# Fitting a nanobody to Listeria thiol peroxidase

How can a binder cover greasy side chains while satisfying the charges and backbone groups scattered among them? This site on thiol peroxidase from Listeria monocytogenes serotype 4b posed that problem across a surface of loops and helical segments.

Target sequence: MTQVTFKHNPVTLVGTERKVGDKAPNFTVVNRDLEEVTLHDYDGKVRLISVVPSIDTSVCSTQTRKFNEEASNLDNTVVLTISVDLPFAQKKWCAAEGLPNAITLSDHRDLSFGEAYGVVMKELRLLARSVFVVNAAGEIVYTEVVPEGSDHPNYEAAIEAAKKA

Starting nanobody: ELQLVESGGGLVQAGGSLTVSCAASGRTSDIIFIGWSRQAPGKERELVAGIVNDEFIFYADSVKGRFTISRDNAKNTLYLQMNSLKPEDTAMYYCAADFDLISFLSDDEDPDYWGQGTQVTVSG

Predicted starting complex, target first:
Amino acid sequence: MTQVTFKHNPVTLVGTERKVGDKAPNFTVVNRDLEEVTLHDYDGKVRLISVVPSIDTSVCSTQTRKFNEEASNLDNTVVLTISVDLPFAQKKWCAAEGLPNAITLSDHRDLSFGEAYGVVMKELRLLARSVFVVNAAGEIVYTEVVPEGSDHPNYEAAIEAAKKA
Amino acid sequence: ELQLVESGGGLVQAGGSLTVSCAASGRTSDIIFIGWSRQAPGKERELVAGIVNDEFIFYADSVKGRFTISRDNAKNTLYLQMNSLKPEDTAMYYCAADFDLISFLSDDEDPDYWGQGTQVTVSG
Repeated sequence: MTQVTFKHNPVTLVGTERKVGDKAPNFTVVNRDLEEVTLHDYDGKVRLISVVPSIDTSVCSTQTRKFNEEASNLDNTVVLTISVDLPFAQKKWCAAEGLPNAITLSDHRDLSFGEAYGVVMKELRLLARSVFVVNAAGEIVYTEVVPEGSDHPNYEAAIEAAKKA
Repeated sequence: ELQLVESGGGLVQAGGSLTVSCAASGRTSDIIFIGWSRQAPGKERELVAGIVNDEFIFYADSVKGRFTISRDNAKNTLYLQMNSLKPEDTAMYYCAADFDLISFLSDDEDPDYWGQGTQVTVSG
């Protein structure tokens, strides 16, 4: 069981922990237009899934910007940013940050993604900072659950995994 | 509306202990974050301890292991037990609260609701 902290204080992760080699579980999240989106809507593409506790904070904004700027140029690759923020908050963030083409997806309704990927922080009712890369065939090829939620993920490792997927 | 009133501050010798209290009234059931911030003369305010969703307990590294935060929801009172006090703990201690997580998650935001503060002075 992976131990995670937020601001150096322990949190409890809920859901099913995933590892490299697993078939990526499906999930249902909501886009900025309030439409349901699933993992399978991106079948055939490499999917870099960037998970943030809340998109409005400085580390989360940096994570979202960096993956969208650096991974959007990769062949056959999409970046999906997932948080429990309401779709309206995610839309406002994208406009304010000048990233109108960023794909932001909300897990606010059911925690479908968070439970399927084992990244729900029970006490905070937010998703733990994490990164998953799913290859075109639907296999998880990279996982990172950041041990301290206020720290940045390993951007280089995640982007390299997406390149090689 | 939410009102917060601190009490229990005072003068204490280094190595001593002190408990400060915060009585909350009004919209207490809507509180998502409640905690203690302190401000020493000439320094910026520092969040030292907090409770989120009545489940997540936060301590700043500077006080971890020495301070204990607790909340009595029946009395709508927040407590900060301060042990092993140091002169560096001298500050005005404020009770602060929010109905959301924005100030807790963000370095750039302050809580919406504040008490008037209670002075804690640790003499060396």

All structures and outcomes described here were computed, and none was measured in the laboratory. Residues are numbered sequentially along each chain, without an antibody numbering scheme, and belong to the binder unless marked as the target's. Each mutant was made from the best design so far and compared with it.

## D30E

D30, in CDR1, had no steady contact with the target. The D30E mutant was predicted to keep about the same affinity. The longer acid found no partner either, and the swap was set aside.

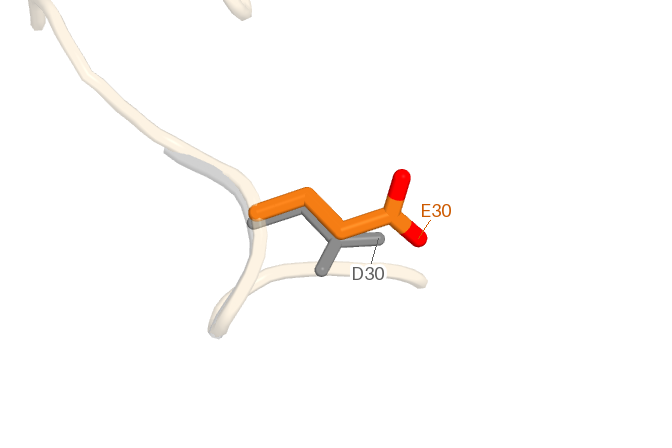
D30E, with no target residue near enough to draw; close-ups show old side chains in gray, new ones in orange and target residues in blue. These views use one predicted model apiece and draw its polar contacts as dashes; some don't hold up in repeat predictions, and the text doesn't count them.

## I57N/F58Y

In CDR2, I57 grazed target N9, and F58 rested against target K7. Predicted binding strength rose with I57N/F58Y, and both swaps were carried forward. N57 and Y58 kept the same partners, so the contacts did not explain the gain, and neither swap could be credited alone.

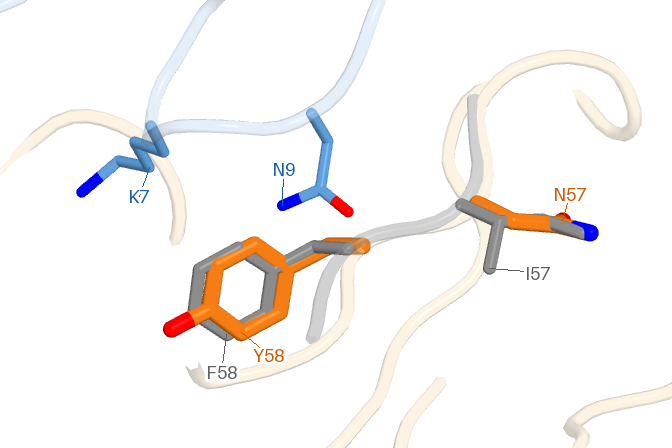
I57N/F58Y beside target K7 and N9.

## I102R

I102, in CDR3, made no lasting contact with the target. The I102R mutant's modelled affinity was roughly maintained. Arginine found no steady partner. Elsewhere, F56 and D61 gained packing against target F6 and H8, respectively, while N53 lost its hydrogen bond to the backbone of target L124. The best design so far stayed unchanged.

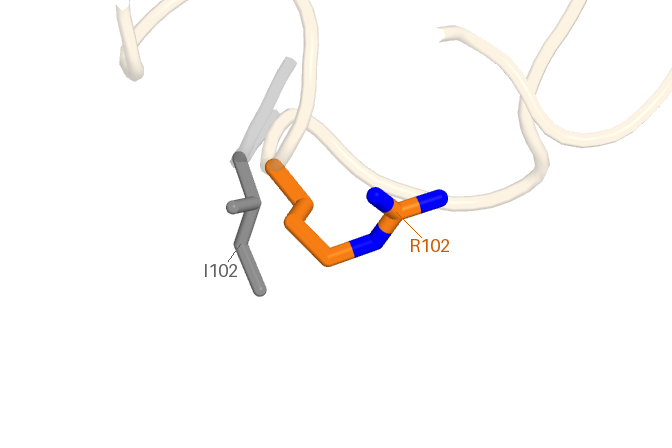
I102R, with no target residue close enough to show.

## F104N

F104, in CDR3, lay against target F6 and K7 and hydrogen-bonded to the latter through its backbone. The binder carrying F104N showed a large loss of predicted affinity, and the swap was dropped. It could not be placed reliably on the target, so its contacts were unknown. A small polar amide probably could not replace the ring's nonpolar surface.

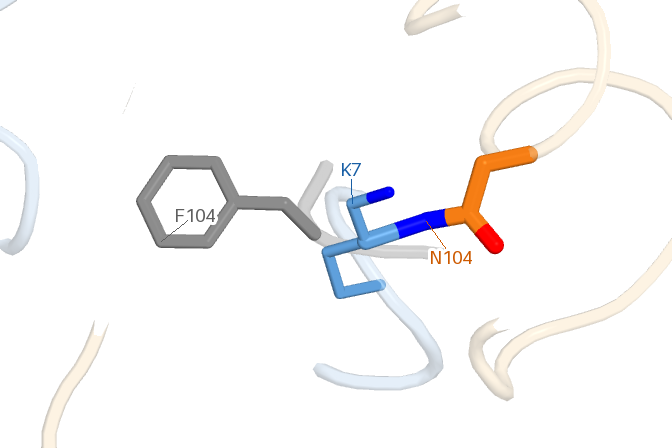
F104N near target K7, with the old binder overlaid on the new pose.

## L101I

L101, in CDR3, leaned on target L126. Once L101I was made, the binder was expected to grip slightly more tightly, and the swap was kept. I101 only brushed target L124 and L126, while F56 gained packing against target F6. The altered branching may have helped other parts of the interface settle.

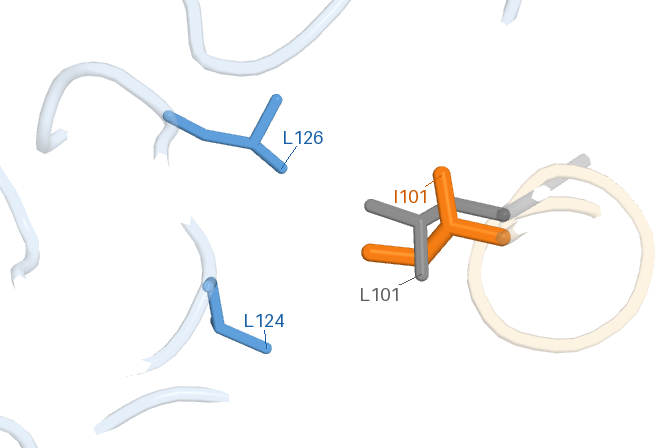
L101I beside target L124 and L126.

## V52Y/Y59S

In CDR2, V52 sat against target L124, and the backbone of Y59 hydrogen-bonded to target N9. The V52Y/Y59S mutant was predicted to lose much of its affinity and was discarded.

Both contacts survived, and I101 gained packing against target L126. However, N53 lost its hydrogen bond to the backbone of target E123, D61 lost its bond to target H8, and F56 lost packing against target F6. The bulky tyrosine may have displaced its neighbours, although Y59S could also have contributed.

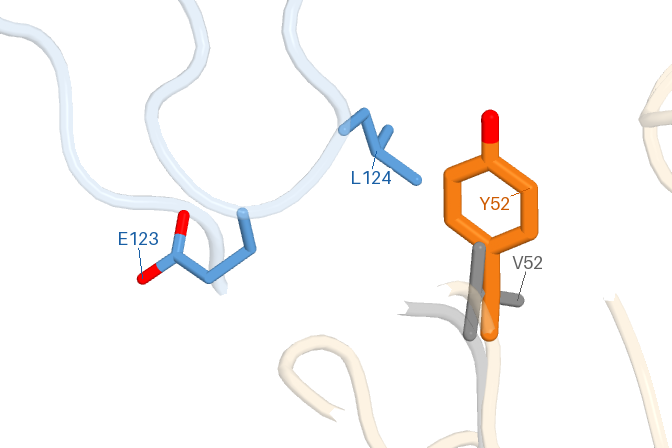
V52Y beside target E123 and L124.

## N53Y/Y59N

N53, in CDR2, hydrogen-bonded to the backbone of target E123 and touched target R125, while Y59 made its backbone bond to target N9. Computed binding strength for N53Y/Y59N seemed level with the best design so far, and the pair was not adopted.

Y53 gave up the hydrogen bond but lay against target L124 and R125, possibly an even trade. N59 kept the backbone bond, which needs no particular side chain. I102 gained packing against target D56, while F56 lost it against target F6.

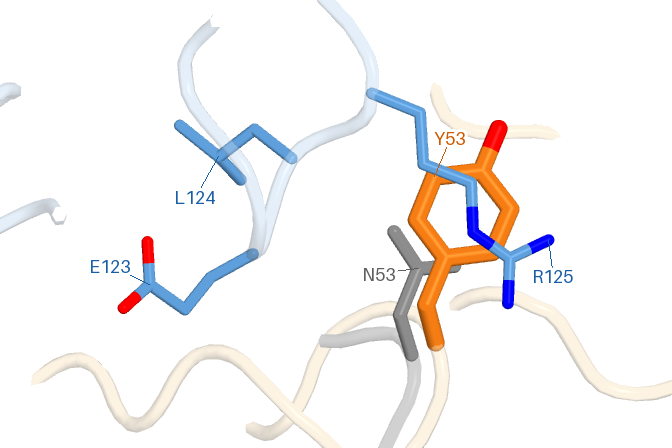
N53Y with target E123, L124 and R125.

## F56L/Y59L

F56, in CDR2, spanned target F6, N9, V11, E123 and L124, and Y59 bonded to target N9. The F56L/Y59L mutant's predicted affinity decreased sharply, and neither swap was kept.

L59 preserved the backbone bond, but L56 reached only target V11, E123 and L124. Y58 gained packing against target N9, as did I101 against target L124 and L126. Leucine was probably too small to bridge both stretches of the target, though it was not tested alone.

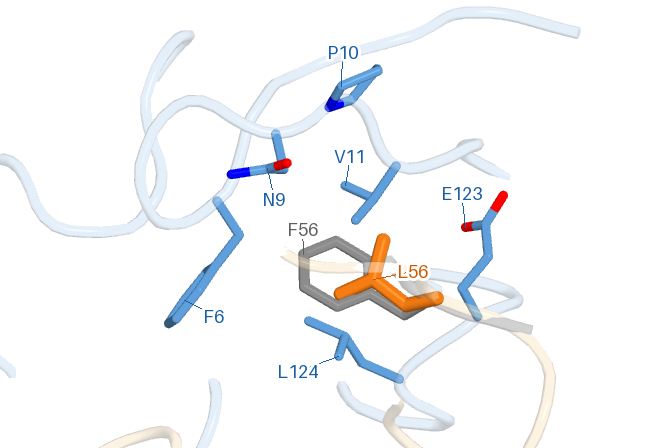
F56L among target F6, N9, P10, V11, E123 and L124.

## V52L/E109D

V52 contacted target L124, whereas E109, in CDR3, had no stable partner. Compared with the best design so far, the binder carrying V52L/E109D showed a large loss of modelled affinity and was set aside.

L52 lost its packing against target L124 and merely grazed target E123, while D109 stayed unengaged. N53 gained a hydrogen bond to target R125, but F56 lost packing against target F6. Together with V52Y/Y59S, this suggested little spare room at position 52.

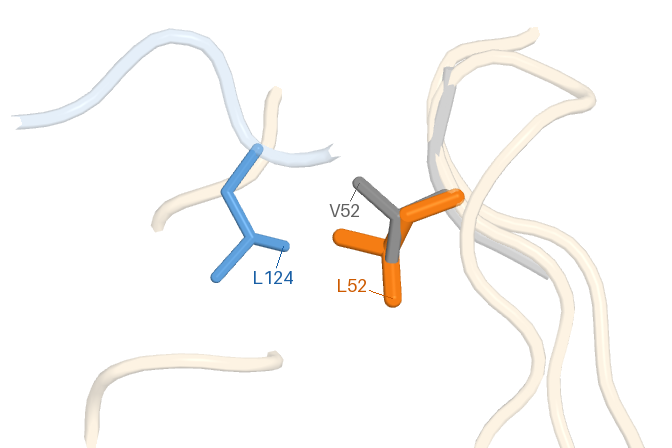
V52L beside target L124.

## S29F

S29, in CDR1, did not steadily touch the target. With S29F, the binder was expected to hold on about as tightly as before. I101 gained packing against target L126, but the new ring found nothing to cover, and the swap was left out.

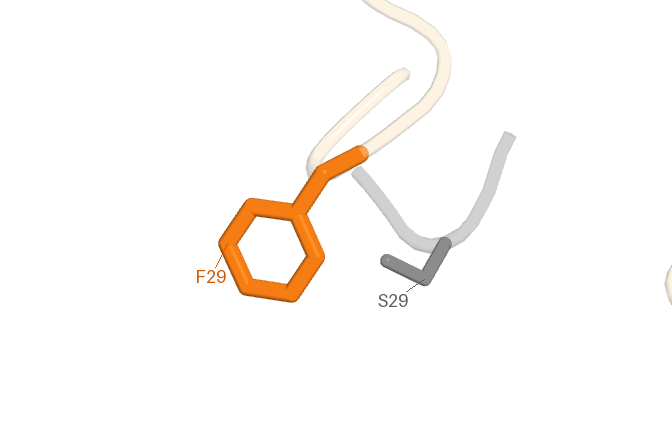
S29F, with no target residue within drawing range.

## I102R/E109F

In the best design so far, I102 brushed target D56, and E109 had no steady contact. The I102R/E109F mutant was predicted to gain affinity, and both swaps were carried forward.

R102 lay against target D56 and formed a salt bridge with it, pairing opposite charges. D107 also gained a hydrogen bond to target S58, while F109 found no partner. Because I102R alone had made little difference earlier, E109F or the intervening L101I may have helped position CDR3 for these contacts.

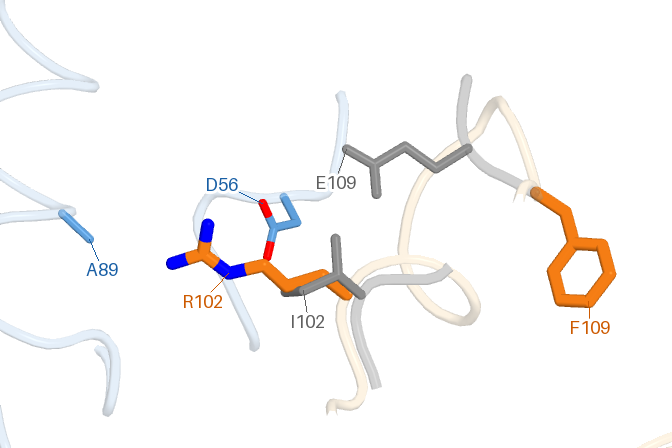
I102R/E109F with target D56 and A89.

## N57E/D107Y

N57, in CDR2, lightly touched target N9, and D107, in CDR3, hydrogen-bonded to target S58. Predicted binding strength was lower for N57E/D107Y, so the pair was dropped.

E57 still grazed target N9, and I101 gained packing against target L126, but Y107 only brushed target S58. Losing the bond between carboxylate and hydroxyl was a plausible cause, though the added charge at position 57 could also have mattered.

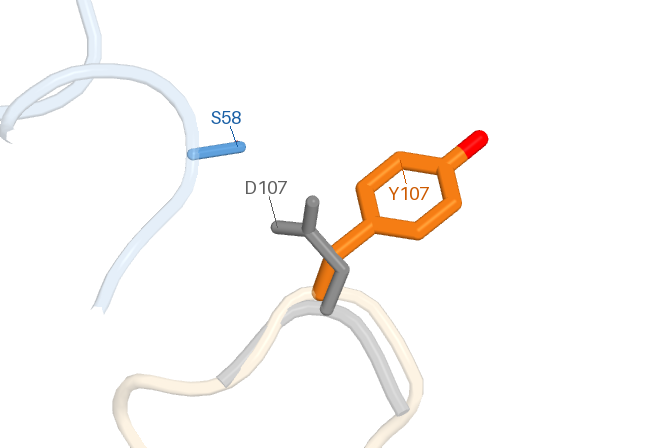
D107Y beside target S58.

## Y58W

Y58, in CDR2, rested on target K7. The Y58W mutant's computed affinity decreased, and tyrosine stayed.

W58 lay against target K7 and N9 and hydrogen-bonded to that lysine's backbone, while I101 gained packing against target L126. However, framework residue D61 lost its hydrogen bond to target H8. Accommodating the larger ring may have cost more than the extra contacts returned.

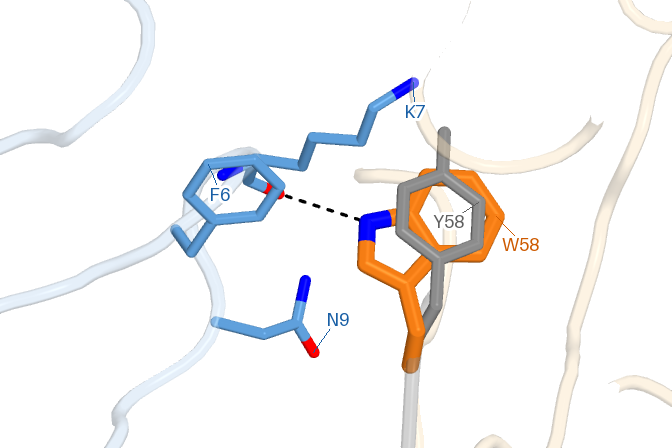
Y58W with target F6, K7 and N9.

## V52F/F56M

V52 and F56 both touched target L124, and F56 also reached target F6, N9, V11 and E123. The binder carrying V52F/F56M showed a steep loss of predicted affinity and was discarded. No dependable bound arrangement emerged. Crowding at position 52 and loss of the ring at 56 were both plausible causes, but could not be separated.

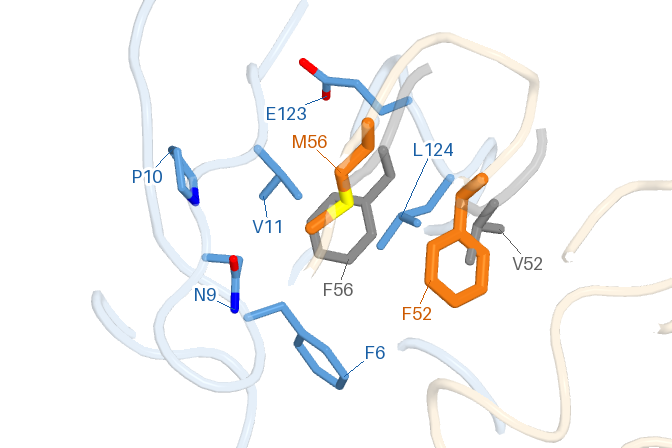
V52F/F56M among target F6, N9, P10, V11, E123 and L124.

## R102P

R102, in CDR3, held target D56 through packing and a salt bridge. Once R102P was made, the binder was expected to grip more loosely, so arginine was retained.

P102 had no steady contact, although I101 and L105 gained packing against target L124 and T57, respectively. The result supported a role for the salt bridge, though proline might also have distorted the loop.

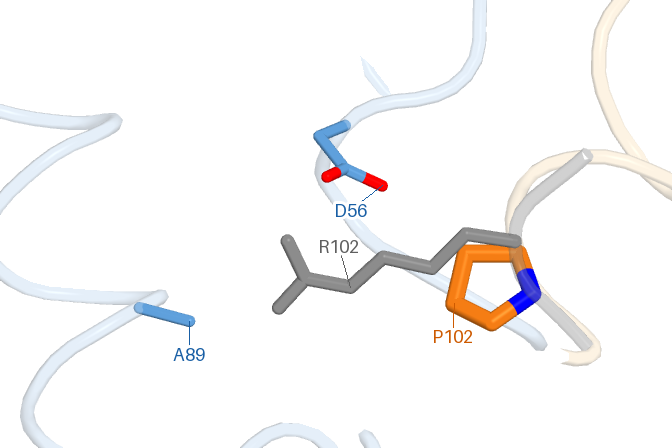
R102P with target D56 and A89.

## The resulting design: I57N/F58Y/L101I/I102R/E109F

The best design overall was predicted to bind far better than the starting nanobody, and its interface was modelled with confidence.

Final sequence: ELQLVESGGGLVQAGGSLTVSCAASGRTSDIIFIGWSRQAPGKERELVAGIVNDEFNYYADSVKGRFTISRDNAKNTLYLQMNSLKPEDTAMYYCAADFDIRSFLSDDFDPDYWGQGTQVTVSG

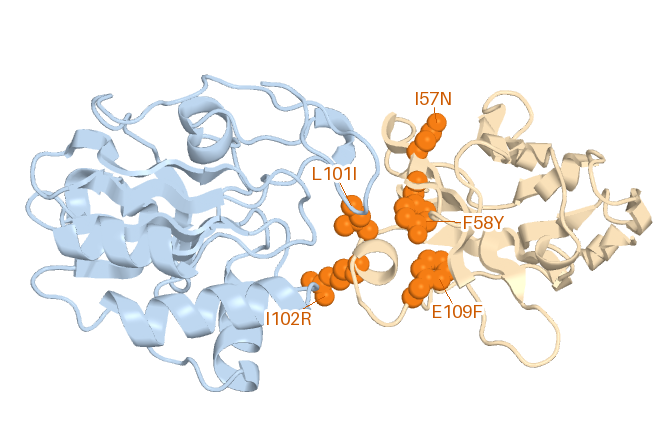
The final complex, with the target in pale blue, the binder in pale orange and side chains that differ from the start as orange spheres.

## What this target wants from a binder

The predictions favored a nonpolar core, with aromatic F104 against target F6 and K7, aromatic F56 bridging target F6 and L124, and compact V52 beside target L124. The evidence was most direct for F104, since positions 52 and 56 changed only in paired swaps. L105, never varied, added packing against target F6 and L126. Tyrosine was preferred to tryptophan at 58, and isoleucine slightly to leucine at 101.

Around this core, the predictions favored polar partners: positively charged R102 for target D56, in the presence of I101 and F109, and the hydrogen-bond acceptor D107 for target S58. N53 bonded to the backbone of target E123 and L124, the backbone of Y59 to target N9, and framework residues D61 and K64 to target H8.

The predictions argued against enlarging position 52, removing the rings at 56 or 104, or giving up the polar contacts at 102 and 107. Swaps at CDR1 positions 29 and 30, which made no steady contact, brought no predicted gain.